# Side-chain swaps in an antibody Fv against a Macrococcus DUF771 protein

The target was a DUF771 domain-containing protein from Macrococcus.

Target sequence: MQSLNVTINIPSDLVVVPKKEYEELLIAVDKSPKWWTMEDLEEKLQRERKWIIKHLIKDNVIGQHIATMTLFPPPGGHYRFDAKRLNKFIDENFDLIKERLE

Starting Fv, numbered sequentially along each chain: VH: EVKLVESGGDLVKPGGSLKLSCAASGFTFSEFFMSWVRQTPDKRLEWVATIFNNGGSTYYPDSVKGRFTISRDNAKNTLYLQIDSLKSEDTAIYFCARWPTPGDSSYWGQGTSVTVSS VL: DIVMTQSPATLSVTPGDRVSLSCRASQTLFEFVHWYQQKSHESPRLLIKFASELESGIPSRFSGSGSGSDFTLSINSVEPEDVGVYYCQNLLPQSMTFGGGTKLEIK

The predicted pose of the binder on its target:
């Protein structure tokens, strides 16, 4: 067995993680739900269903975006939202949503 | 007060073209999705176009797709509908609407009348 | 395409009657439905927002219900000025289709 001593500089925009942790993160990303339920959205925002319907879904500005992220299923279906798009929207528009929390 | 004023309706021949305009005031136009709806002479209501707030996405029913083009100028607070290859079934009163519909006012207003006649 | 089916096509009533107008969607729309009234020689006006919210200035005899695919507009005591056509609309920005309307008339 031969070995060499080398110095590797890690750029400030990169990190080193153990291979096992990296593989676990990849598995967690693959298991992320494609669709959020109303319960998932309640948990994300820490607000109950009635609040979400009144202040987000029925809001003239926020509601137009939520409608585009809502799955409209066959009769008898329940609320399902595009999890990736809705999570991004909430993060990018936090100030607008915060105004509704009062 | 929210105000939407449609204009540009006219009497045109089949195969012709027309451009409708909608002047918006009383709200932040660039925040809202906008749409066009029409009422035909038999009193049917039809949705004909939607454009997203940034102008990046547009949607149409199959009956007008390829002939109608919705557009907006957020700097001028103005919504447009270009209507090409006009057919007799396009005869209607056309209304512009702020999502969720023209319902921010008690009434839809007058609209602008398009008549397609040979 | 989302189809909005209204029934009945025509409803003839006596003033004071309680009436219900039906709108059924081909898909679950939850709260994403508006109701409109159009009187003779007028443009349509908004009555009910998001299936159940009464628009400002609309008489309290009007109400809306439904949160799935079946929606109802109710008038608990019809008055002569309620004569007109009533429409439902789906609010999905990509396909904002209307019902065919229900004509309300006085006997």
């Amino acid at each position: 067995m031969q070995s060499l001593n080398v110095t590797i500089n890690i750029p400030s925009d990169l990190v080193v993680v153990p291979k096992k942790e990296y593989e676990e993160l990849l598995i967690a990303v693959d298991k992320s739900p494609k669709w959020w339920t109303m319960e998932d959205l309640e948990e994300k925002l820490q607000r109950e269903r009635k609040w979400i319907i009144k202040h987000l879904i029925k809001d003239n500005v926020i509601g137009q975006h939520i409608a585009t992220m809502t799955l409209f299923p066959p009769p008898g279906g329940h609320y399902r939202f595009d999890a990736k798009r809705l999570n991004k929207f909430i993060d990018e528009n936090f100030d607008l949503i915060k105004e509704r929390l009062e | 007060e929210v105000k939407l004023v449609e204009s540009g309706g006219d009497l045109v021949k089949p195969g012709g073209s027309l451009k409708l305009s909608c002047a918006a005031s009383g709200f932040t136009f660039s925040e809202f999705f906008m749409s066009w709806v029409r009422q035909t002479p038999d009193k049917r209501l039809e949705w004909v176009a939607t454009i997203f707030n940034n102008g990046g996405s547009t949607y149409y029913p199959d009956s007008v797709k390829g002939r109608f083009t919705i557009s907006r100028d957020n700097a001028k607070n103005t919504l447009y509908l270009q209507i090409d290859s006009l057919k007799s079934e396009d005869t209607a009163i056309y209304f512009c609407a702020r999502w969720p519909t023209p319902g921010d006012s008690s009434y839809w207003g007058q609209g602008t009348s398009v008549t397609v006649s040979s | 395409d989302i189809v909005m089916t209204q029934s009945p096509a025509t409803l003839s009533v006596t003033p004071g009657d309680r009436v219900s107008l039906s709108c059924r969607a081909s898909q679950t729309l939850f709260e994403f439905v508006h109701w409109y009234q159009q009187k003779s020689h007028e443009s349509p006006r908004l009555l009910i927002k998001f299936a159940s919210e009464l628009e400002s200035g609309i008489p309290s005899r009007f109400s809306g219900s439904g949160s799935g695919s079946d929606f109802t507009l109710s008038i608990n005591s019809v008055e002569p000025e309620d004569v007109g056509v009533y429409y439902c609309q789906n609010l999905l920005p990509q396909s904002m289709t209307f019902g065919g309307g229900t004509k309300l008339e006085i006997k």

All structures and effects on binding were computed predictions, not measurements.

1. The first trial combined heavy F33Y with light F30Y/F32N/Q94R. Heavy Phe33 had rested against target Gln64, His65 and Thr68, and light Gln94 against Thr68. Light Phe30 had covered target Thr70, Phe72, Pro73, His78 and Tyr79, while light Phe32 had met Ile57, Ala67 and Phe72. The predicted verdict was a greatly impaired binder, leaving the starting design as the incumbent. The variant could not be placed reliably on the target, and no single swap could be blamed.

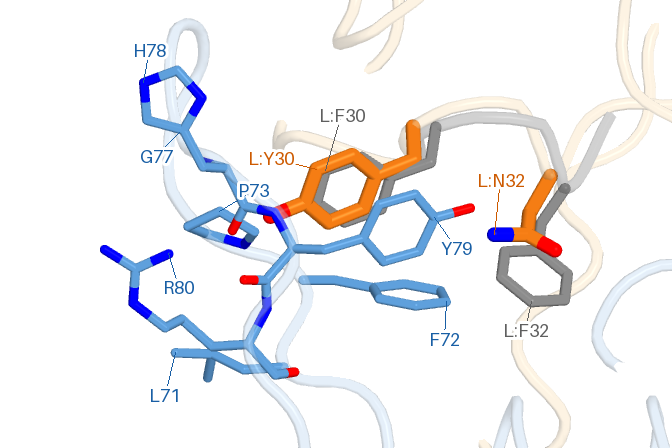
Light F30Y/F32N overlaid on the earlier pose near target Phe72, Pro73 and Tyr79, with old side chains gray, new ones orange and target residues blue. In every panel, a dashed line is a polar contact in that particular model; only those that persist from model to model count as bonds in the text.

2. Light F30A removed the ring that had lain across target Thr70, Phe72, Pro73, His78 and Tyr79. Carrying this swap, the binder was predicted to be about as strong as the incumbent, which was retained. Ala30 reached only target Phe72. Elsewhere, heavy Phe33 lost its packing against target Thr68, as did light Glu53 against target Lys58. Despite its many neighbors, the ring apparently contributed little net binding in this design.

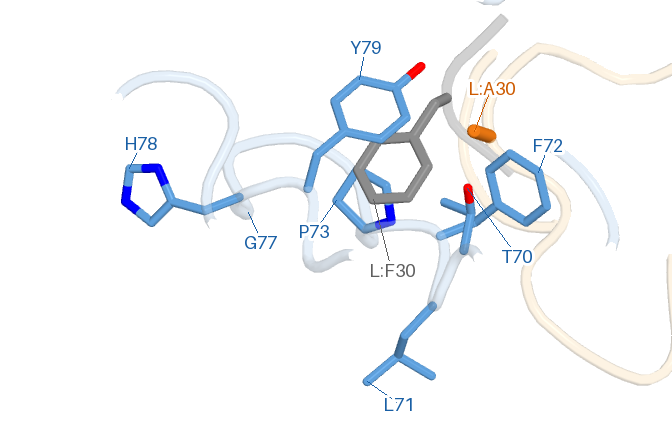
Light F30A beside target Thr70, Phe72, Pro73, His78 and Tyr79.

3. Heavy F33G removed the side chain from a residue that had touched target Gln64, His65 and Thr68 and made a backbone hydrogen bond to Gln64. The variant was predicted to bind the target far worse. No dependable model of the complex emerged. Glycine can still form backbone hydrogen bonds, so the likelier costs were lost packing and a more flexible CDR-H1.

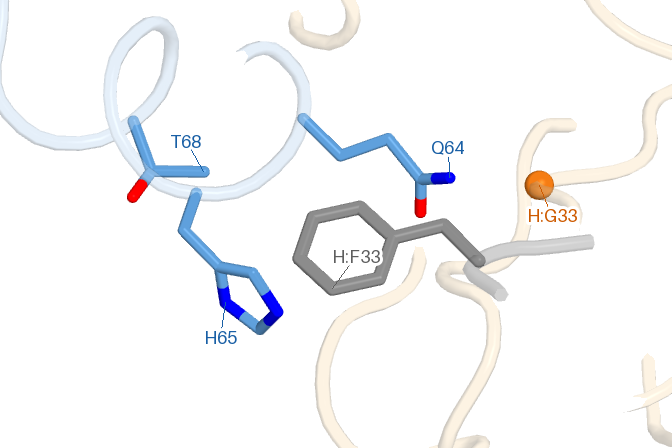
Heavy F33G beside target Gln64, His65 and Thr68.

4. Heavy W99N was joined with light E31W/E53W/P93T. Heavy Trp99 had lain against target Asn60, Gly63 and Gln64. Light Glu31 had touched target Ile53 and Lys58 and hydrogen-bonded to Tyr79, light Glu53 had formed a salt bridge with Lys58, and light Pro93 had met Ala67 and Thr68. The modelled interaction lost much of its strength against the incumbent. The new contacts were uncertain. Losing the tryptophan ring or the salt bridge could have mattered, but this trial did not separate the swaps.

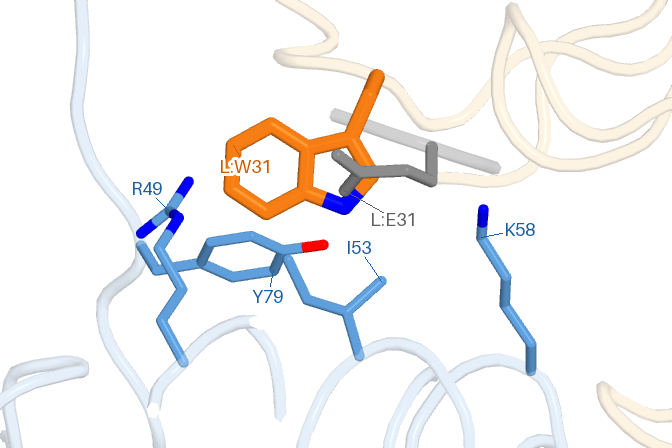
Light E31W overlaid on the earlier pose near target Arg49, Ile53, Lys58 and Tyr79.

5. Heavy E31A/F33L/F52Y was paired with light Q27P. Heavy Glu31 and Phe33 had made backbone hydrogen bonds to target Gln64, with the Phe33 ring covering Gln64, His65 and Thr68. Heavy Phe52 had also met Thr68, while light Gln27 had only grazed target Phe72 and Pro73. The computed verdict was a severely impaired binder. With no trustworthy binding geometry, the cause stayed open: altered packing around target Thr68 and a proline constraining CDR-L1 were both plausible.

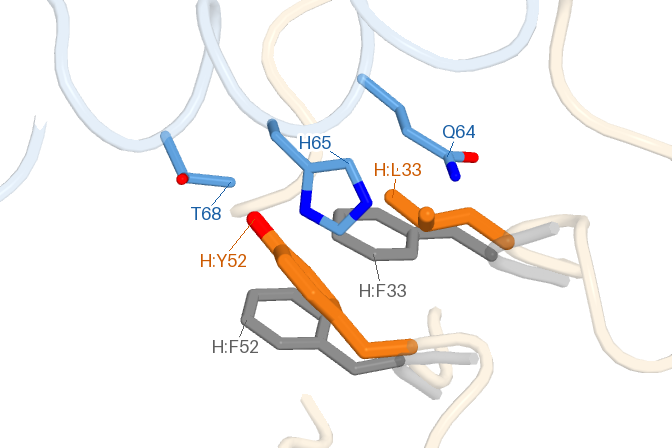
Heavy F33L/F52Y overlaid on the earlier pose near target Gln64, His65 and Thr68.

6. Light Q27Y put an aromatic ring where glutamine had brushed target Phe72 and Pro73. With this swap, the binder was expected to be weaker than the incumbent. The tyrosine's contacts could not be assigned with confidence. Its bulk may have been hard to accommodate beside the target's proline-rich loop.

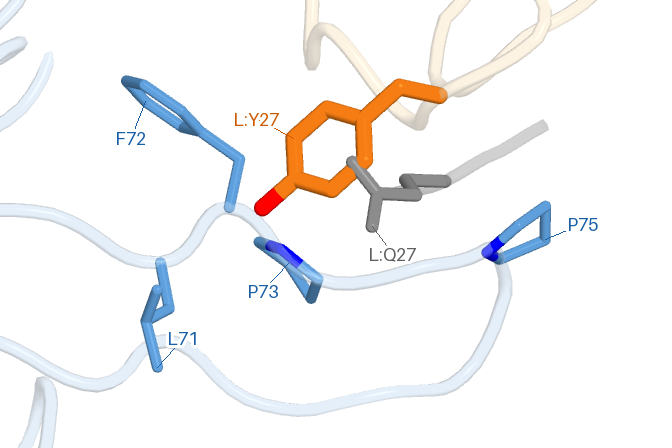
Light Q27Y beside target Leu71, Phe72, Pro73 and Pro75.

7. Light F32Y added a hydroxyl to the ring that had nestled among target Ile57, Ala67 and Phe72. The variant bound the target far worse in the prediction, and its position on the target was unresolved. These nonpolar neighbors probably offered the hydroxyl neither room nor a hydrogen-bond partner, which would make even this conservative swap costly.

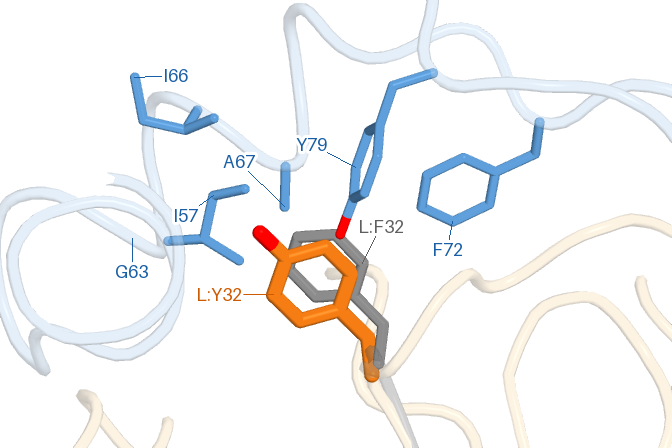
Light F32Y overlaid on the earlier pose near target Ile57, Ala67 and Phe72.

8. Light F32I offered a branched aliphatic side chain to the same patch of target Ile57, Ala67 and Phe72. The computed interaction was far weaker than the incumbent's. No reliable bound arrangement was found. Hydrophobicity alone seemed insufficient: together with the tyrosine result, this suggested a site matched to the reach and flat shape of phenylalanine.

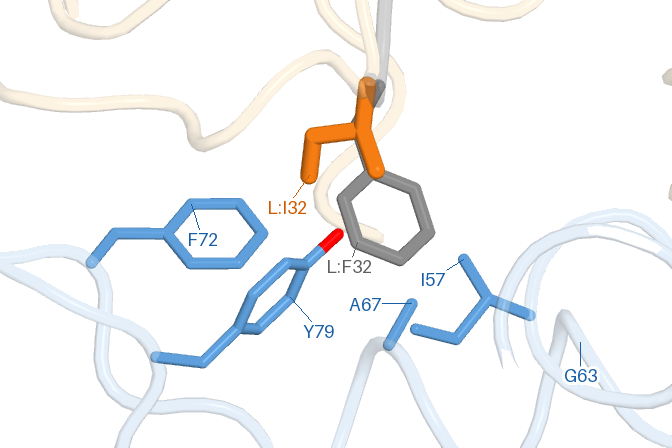
Light F32I overlaid on the earlier pose near target Ile57, Ala67 and Phe72.

9. Heavy W99N, now on its own, replaced the CDR-H3 indole that had spanned target Asn60, Gly63 and Gln64. The predicted verdict was a greatly impaired binder. Its contacts could not be established, but a small amide probably could not cover the surface that glycine leaves open on the target helix. This swap alone could have accounted for the loss in trial 4, although that did not clear its companions.

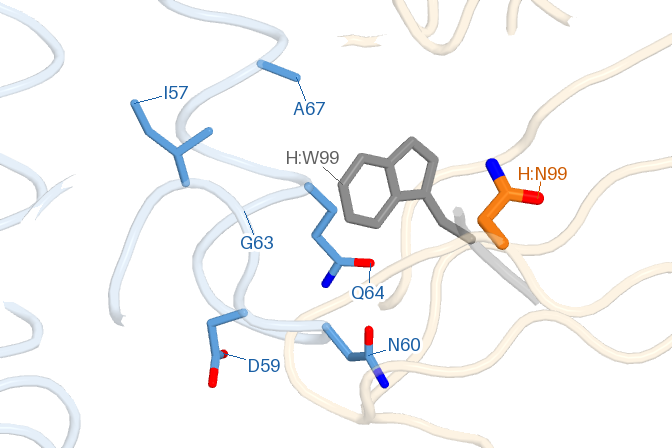
Heavy W99N overlaid on the earlier pose near target Asn60, Gly63 and Gln64.

10. Heavy F32Y/F33W was combined with light E31P/Q94R. Heavy Phe32 had touched target Asn60 and Val61, and heavy Phe33 had covered Gln64, His65 and Thr68. Light Glu31 had contacted target Ile53, Lys58 and Tyr79, and light Gln94 had met Thr68. Carrying these swaps, the binder was predicted to be far weaker than the incumbent. The complex was too uncertain to interpret, though the larger rings might have crowded the target helix, or proline might have distorted CDR-L1.

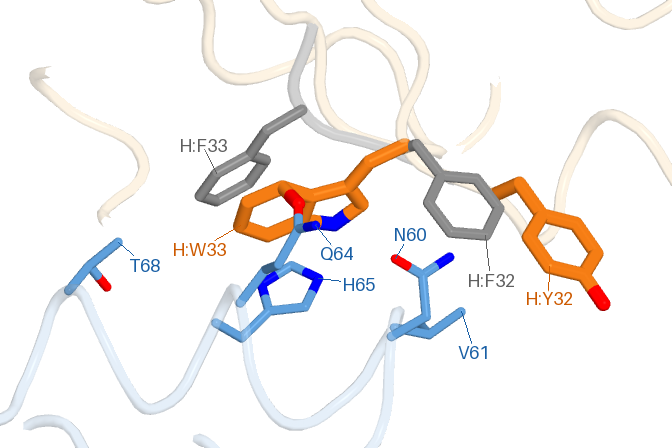
Heavy F32Y/F33W beside target Asn60, Val61, Gln64, His65 and Thr68.

11. Heavy D104H changed a CDR-H3 aspartate that had made no consistent contact with the target. The variant was computed to bind far worse and had no well-defined placement. Direct contacts did not explain this result. The aspartate may have helped shape the loop that presented heavy Trp99.

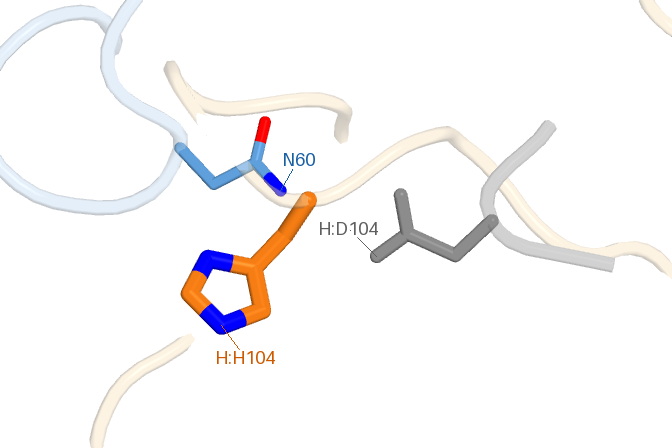
Heavy D104H overlaid on the earlier pose near target Asn60.

12. Heavy W99H accompanied light L29Y/F30L/E31S. Heavy Trp99 had covered target Asn60, Gly63 and Gln64. Light Leu29 had skimmed target Phe72, light Phe30 had lain along the loop from Thr70 to Tyr79, and light Glu31 had met Ile53, Lys58 and Tyr79. The predicted interaction lost a great deal of strength against the incumbent. No new contacts could be trusted. Histidine may have been too small a substitute for tryptophan, but the light-chain swaps could also have contributed.

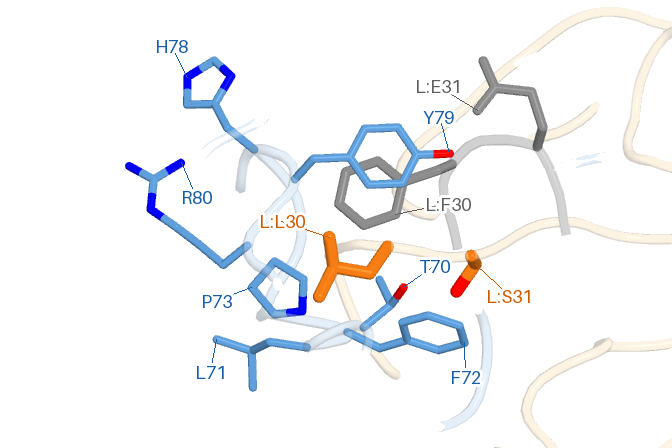
Light F30L/E31S overlaid on the earlier pose near target Phe72, Pro73, His78 and Tyr79.

13. Heavy W99L placed an aliphatic side chain where the indole had met target Asn60, Gly63 and Gln64. The modelled verdict was a severely impaired binder, with no credible docking arrangement. Since neither polar asparagine nor nonpolar leucine could stand in, the position seemed to need the broad, flat face of tryptophan.

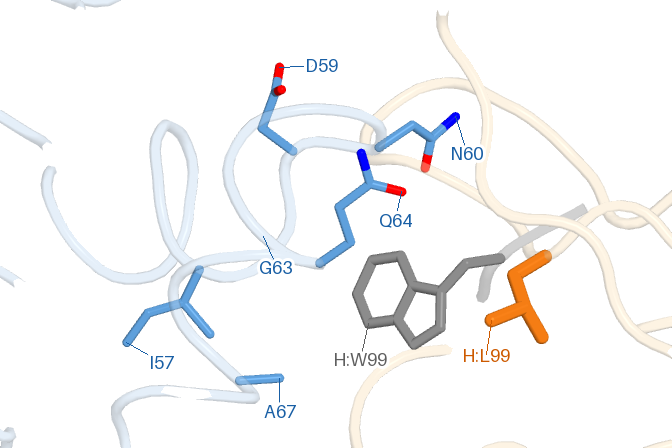
Heavy W99L overlaid on the earlier pose near target Asn60, Gly63 and Gln64.

14. Heavy N53D was combined with light T28A/E31F/E53D. Heavy Asn53 had grazed target His65. Light Thr28 had rested on target Pro73, sharing a backbone hydrogen bond with it, and had also bonded to the Pro74 backbone. Light Glu31 had contacted target Ile53, Lys58 and Tyr79, and light Glu53 had packed and paired with Lys58. Carrying these swaps, the binder was predicted to be stronger, and it became the incumbent. Heavy Asp53 now hydrogen-bonded to target His65. Light Phe31 gave up the Tyr79 hydrogen bond and lay against target Ile53, Ile57 and Lys58. Light Ala28 kept the Pro73 contacts without the Pro74 bond, and light Asp53 kept the salt bridge without the packing. A ring suited to the isoleucines and the new bond to histidine were plausible sources of the gain, though neither was isolated.

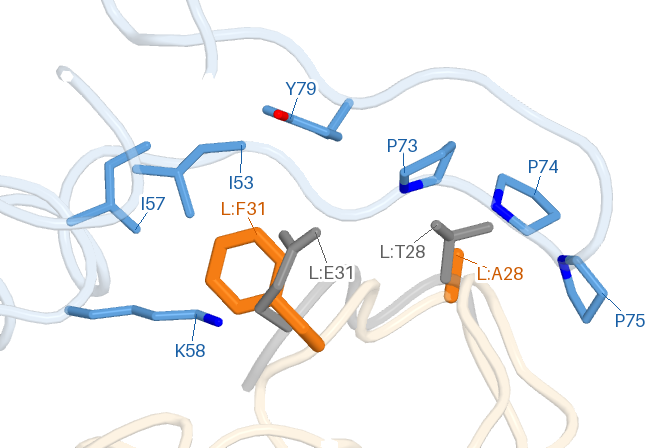
Light T28A/E31F beside target Ile53, Ile57, Lys58, Pro73, Pro74 and Tyr79.

15. Light Q27N shortened by one methylene a side chain that had lightly touched target Phe72, Pro73 and Pro75 in the new incumbent. The variant was predicted to bind the target better and became the incumbent in turn. Asn27 hydrogen-bonded to the backbone of target Phe72 and settled against Pro73. The shorter, less flexible side chain probably held its amide at a suitable distance from the loop, a fit the bulky tyrosine of trial 6 would not have offered.

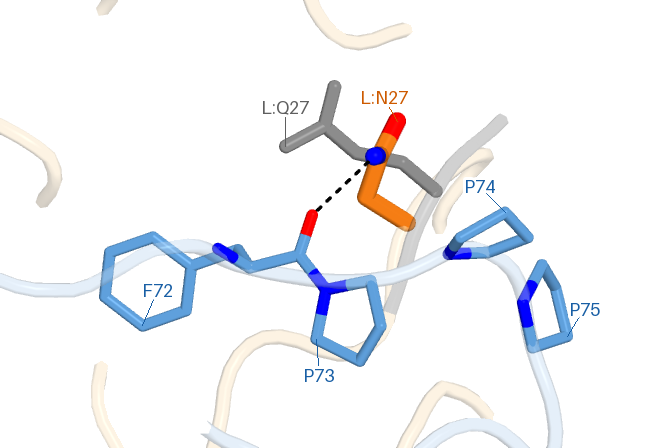
Light Q27N beside target Phe72, Pro73, Pro74 and Pro75.

16. Light F50E introduced a carboxylate where a CDR-L2 ring had leaned on target Lys58. The modelled interaction lost much of its strength against the incumbent. Glu50 nevertheless touched Lys58 and formed a salt bridge with it, while heavy Asp104 gained contact with target Asn60 and heavy Trp99 lost contact with Gly63. Because light Asp53 already paired with that lysine, a second acid probably added too little to repay its desolvation and the loss of the ring.

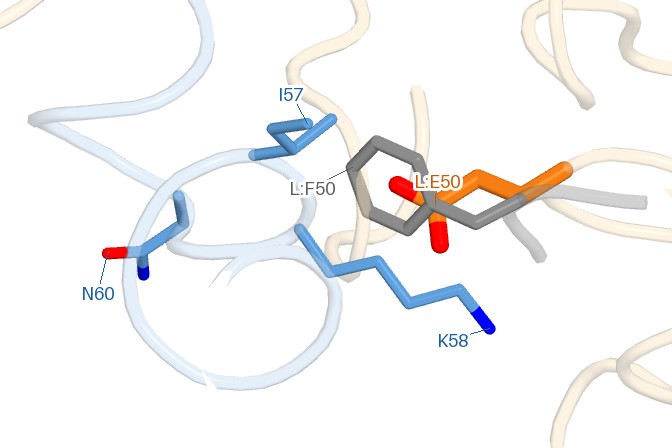
Light F50E beside target Ile57, Lys58 and Asn60.

17. Light F30L/F31Y/F32N/L92Y altered CDR-L1 and CDR-L3 together. In the incumbent, light Phe30 had come to lie against target Met38, Ile57 and Tyr79, with a backbone hydrogen bond to Tyr79. Light Phe31 had touched target Ile53 and Lys58, light Phe32 had met Ile57, Ala67 and Phe72, and light Leu92 had also met Phe72. The predicted verdict was a greatly impaired binder, and the incumbent stood. The variant could not be positioned reliably. Light F32N was a reasonable suspect given trials 7 and 8, but it was never tested alone.

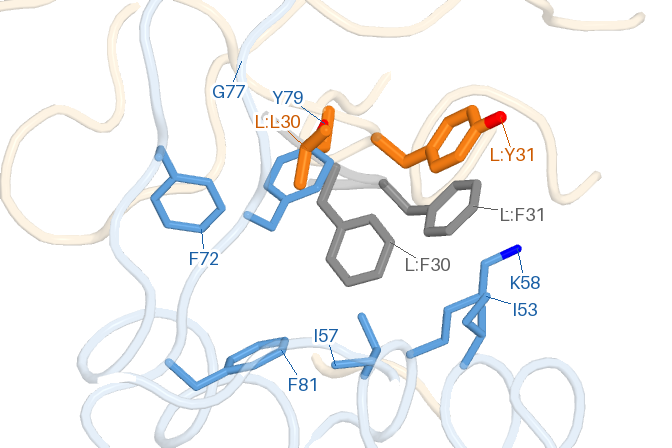
Light F30L/F31Y overlaid on the earlier pose near target Ile53, Ile57, Lys58 and Tyr79.

The best design overall came from trial 15 and carried heavy N53D with light Q27N/T28A/E31F/E53D. It was predicted to bind far better than the starting Fv, with moderate confidence in the modelled interface.

Final sequence: VH: EVKLVESGGDLVKPGGSLKLSCAASGFTFSEFFMSWVRQTPDKRLEWVATIFDNGGSTYYPDSVKGRFTISRDNAKNTLYLQIDSLKSEDTAIYFCARWPTPGDSSYWGQGTSVTVSS VL: DIVMTQSPATLSVTPGDRVSLSCRASNALFFFVHWYQQKSHESPRLLIKFASDLESGIPSRFSGSGSGSDFTLSINSVEPEDVGVYYCQNLLPQSMTFGGGTKLEIK

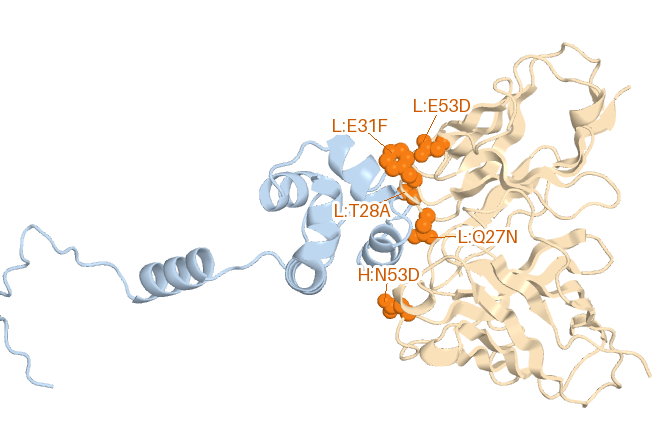
The whole final complex, with the target pale blue, the binder pale orange and side chains that differ from the start as orange spheres.

The predictions favored an interface carried by aromatic side chains. Single swaps pointed to heavy Trp99 over target Asn60, Gly63 and Gln64; heavy Phe33 against target Gln64, His65 and Thr68; light Phe32 among target Ile57, Ala67 and Phe72; and light Phe50 against target Lys58. Light Phe30 was more forgiving, at least in the starting design.

Around this core, the predictions favored a short amide at light position 27 to meet the backbone of target Phe72. They also favored, as a set, phenylalanine at light 31 beside target Ile53, alanine at light 28 against target Pro73, and aspartates at heavy 53 and light 53 facing target His65 and Lys58, respectively. They argued against shrinking the core rings, adding a hydroxyl to light Phe32, placing tyrosine at light 27, trading light Phe50 for another salt bridge, or replacing heavy Asp104 with histidine, even though that aspartate made no lasting contact with the target.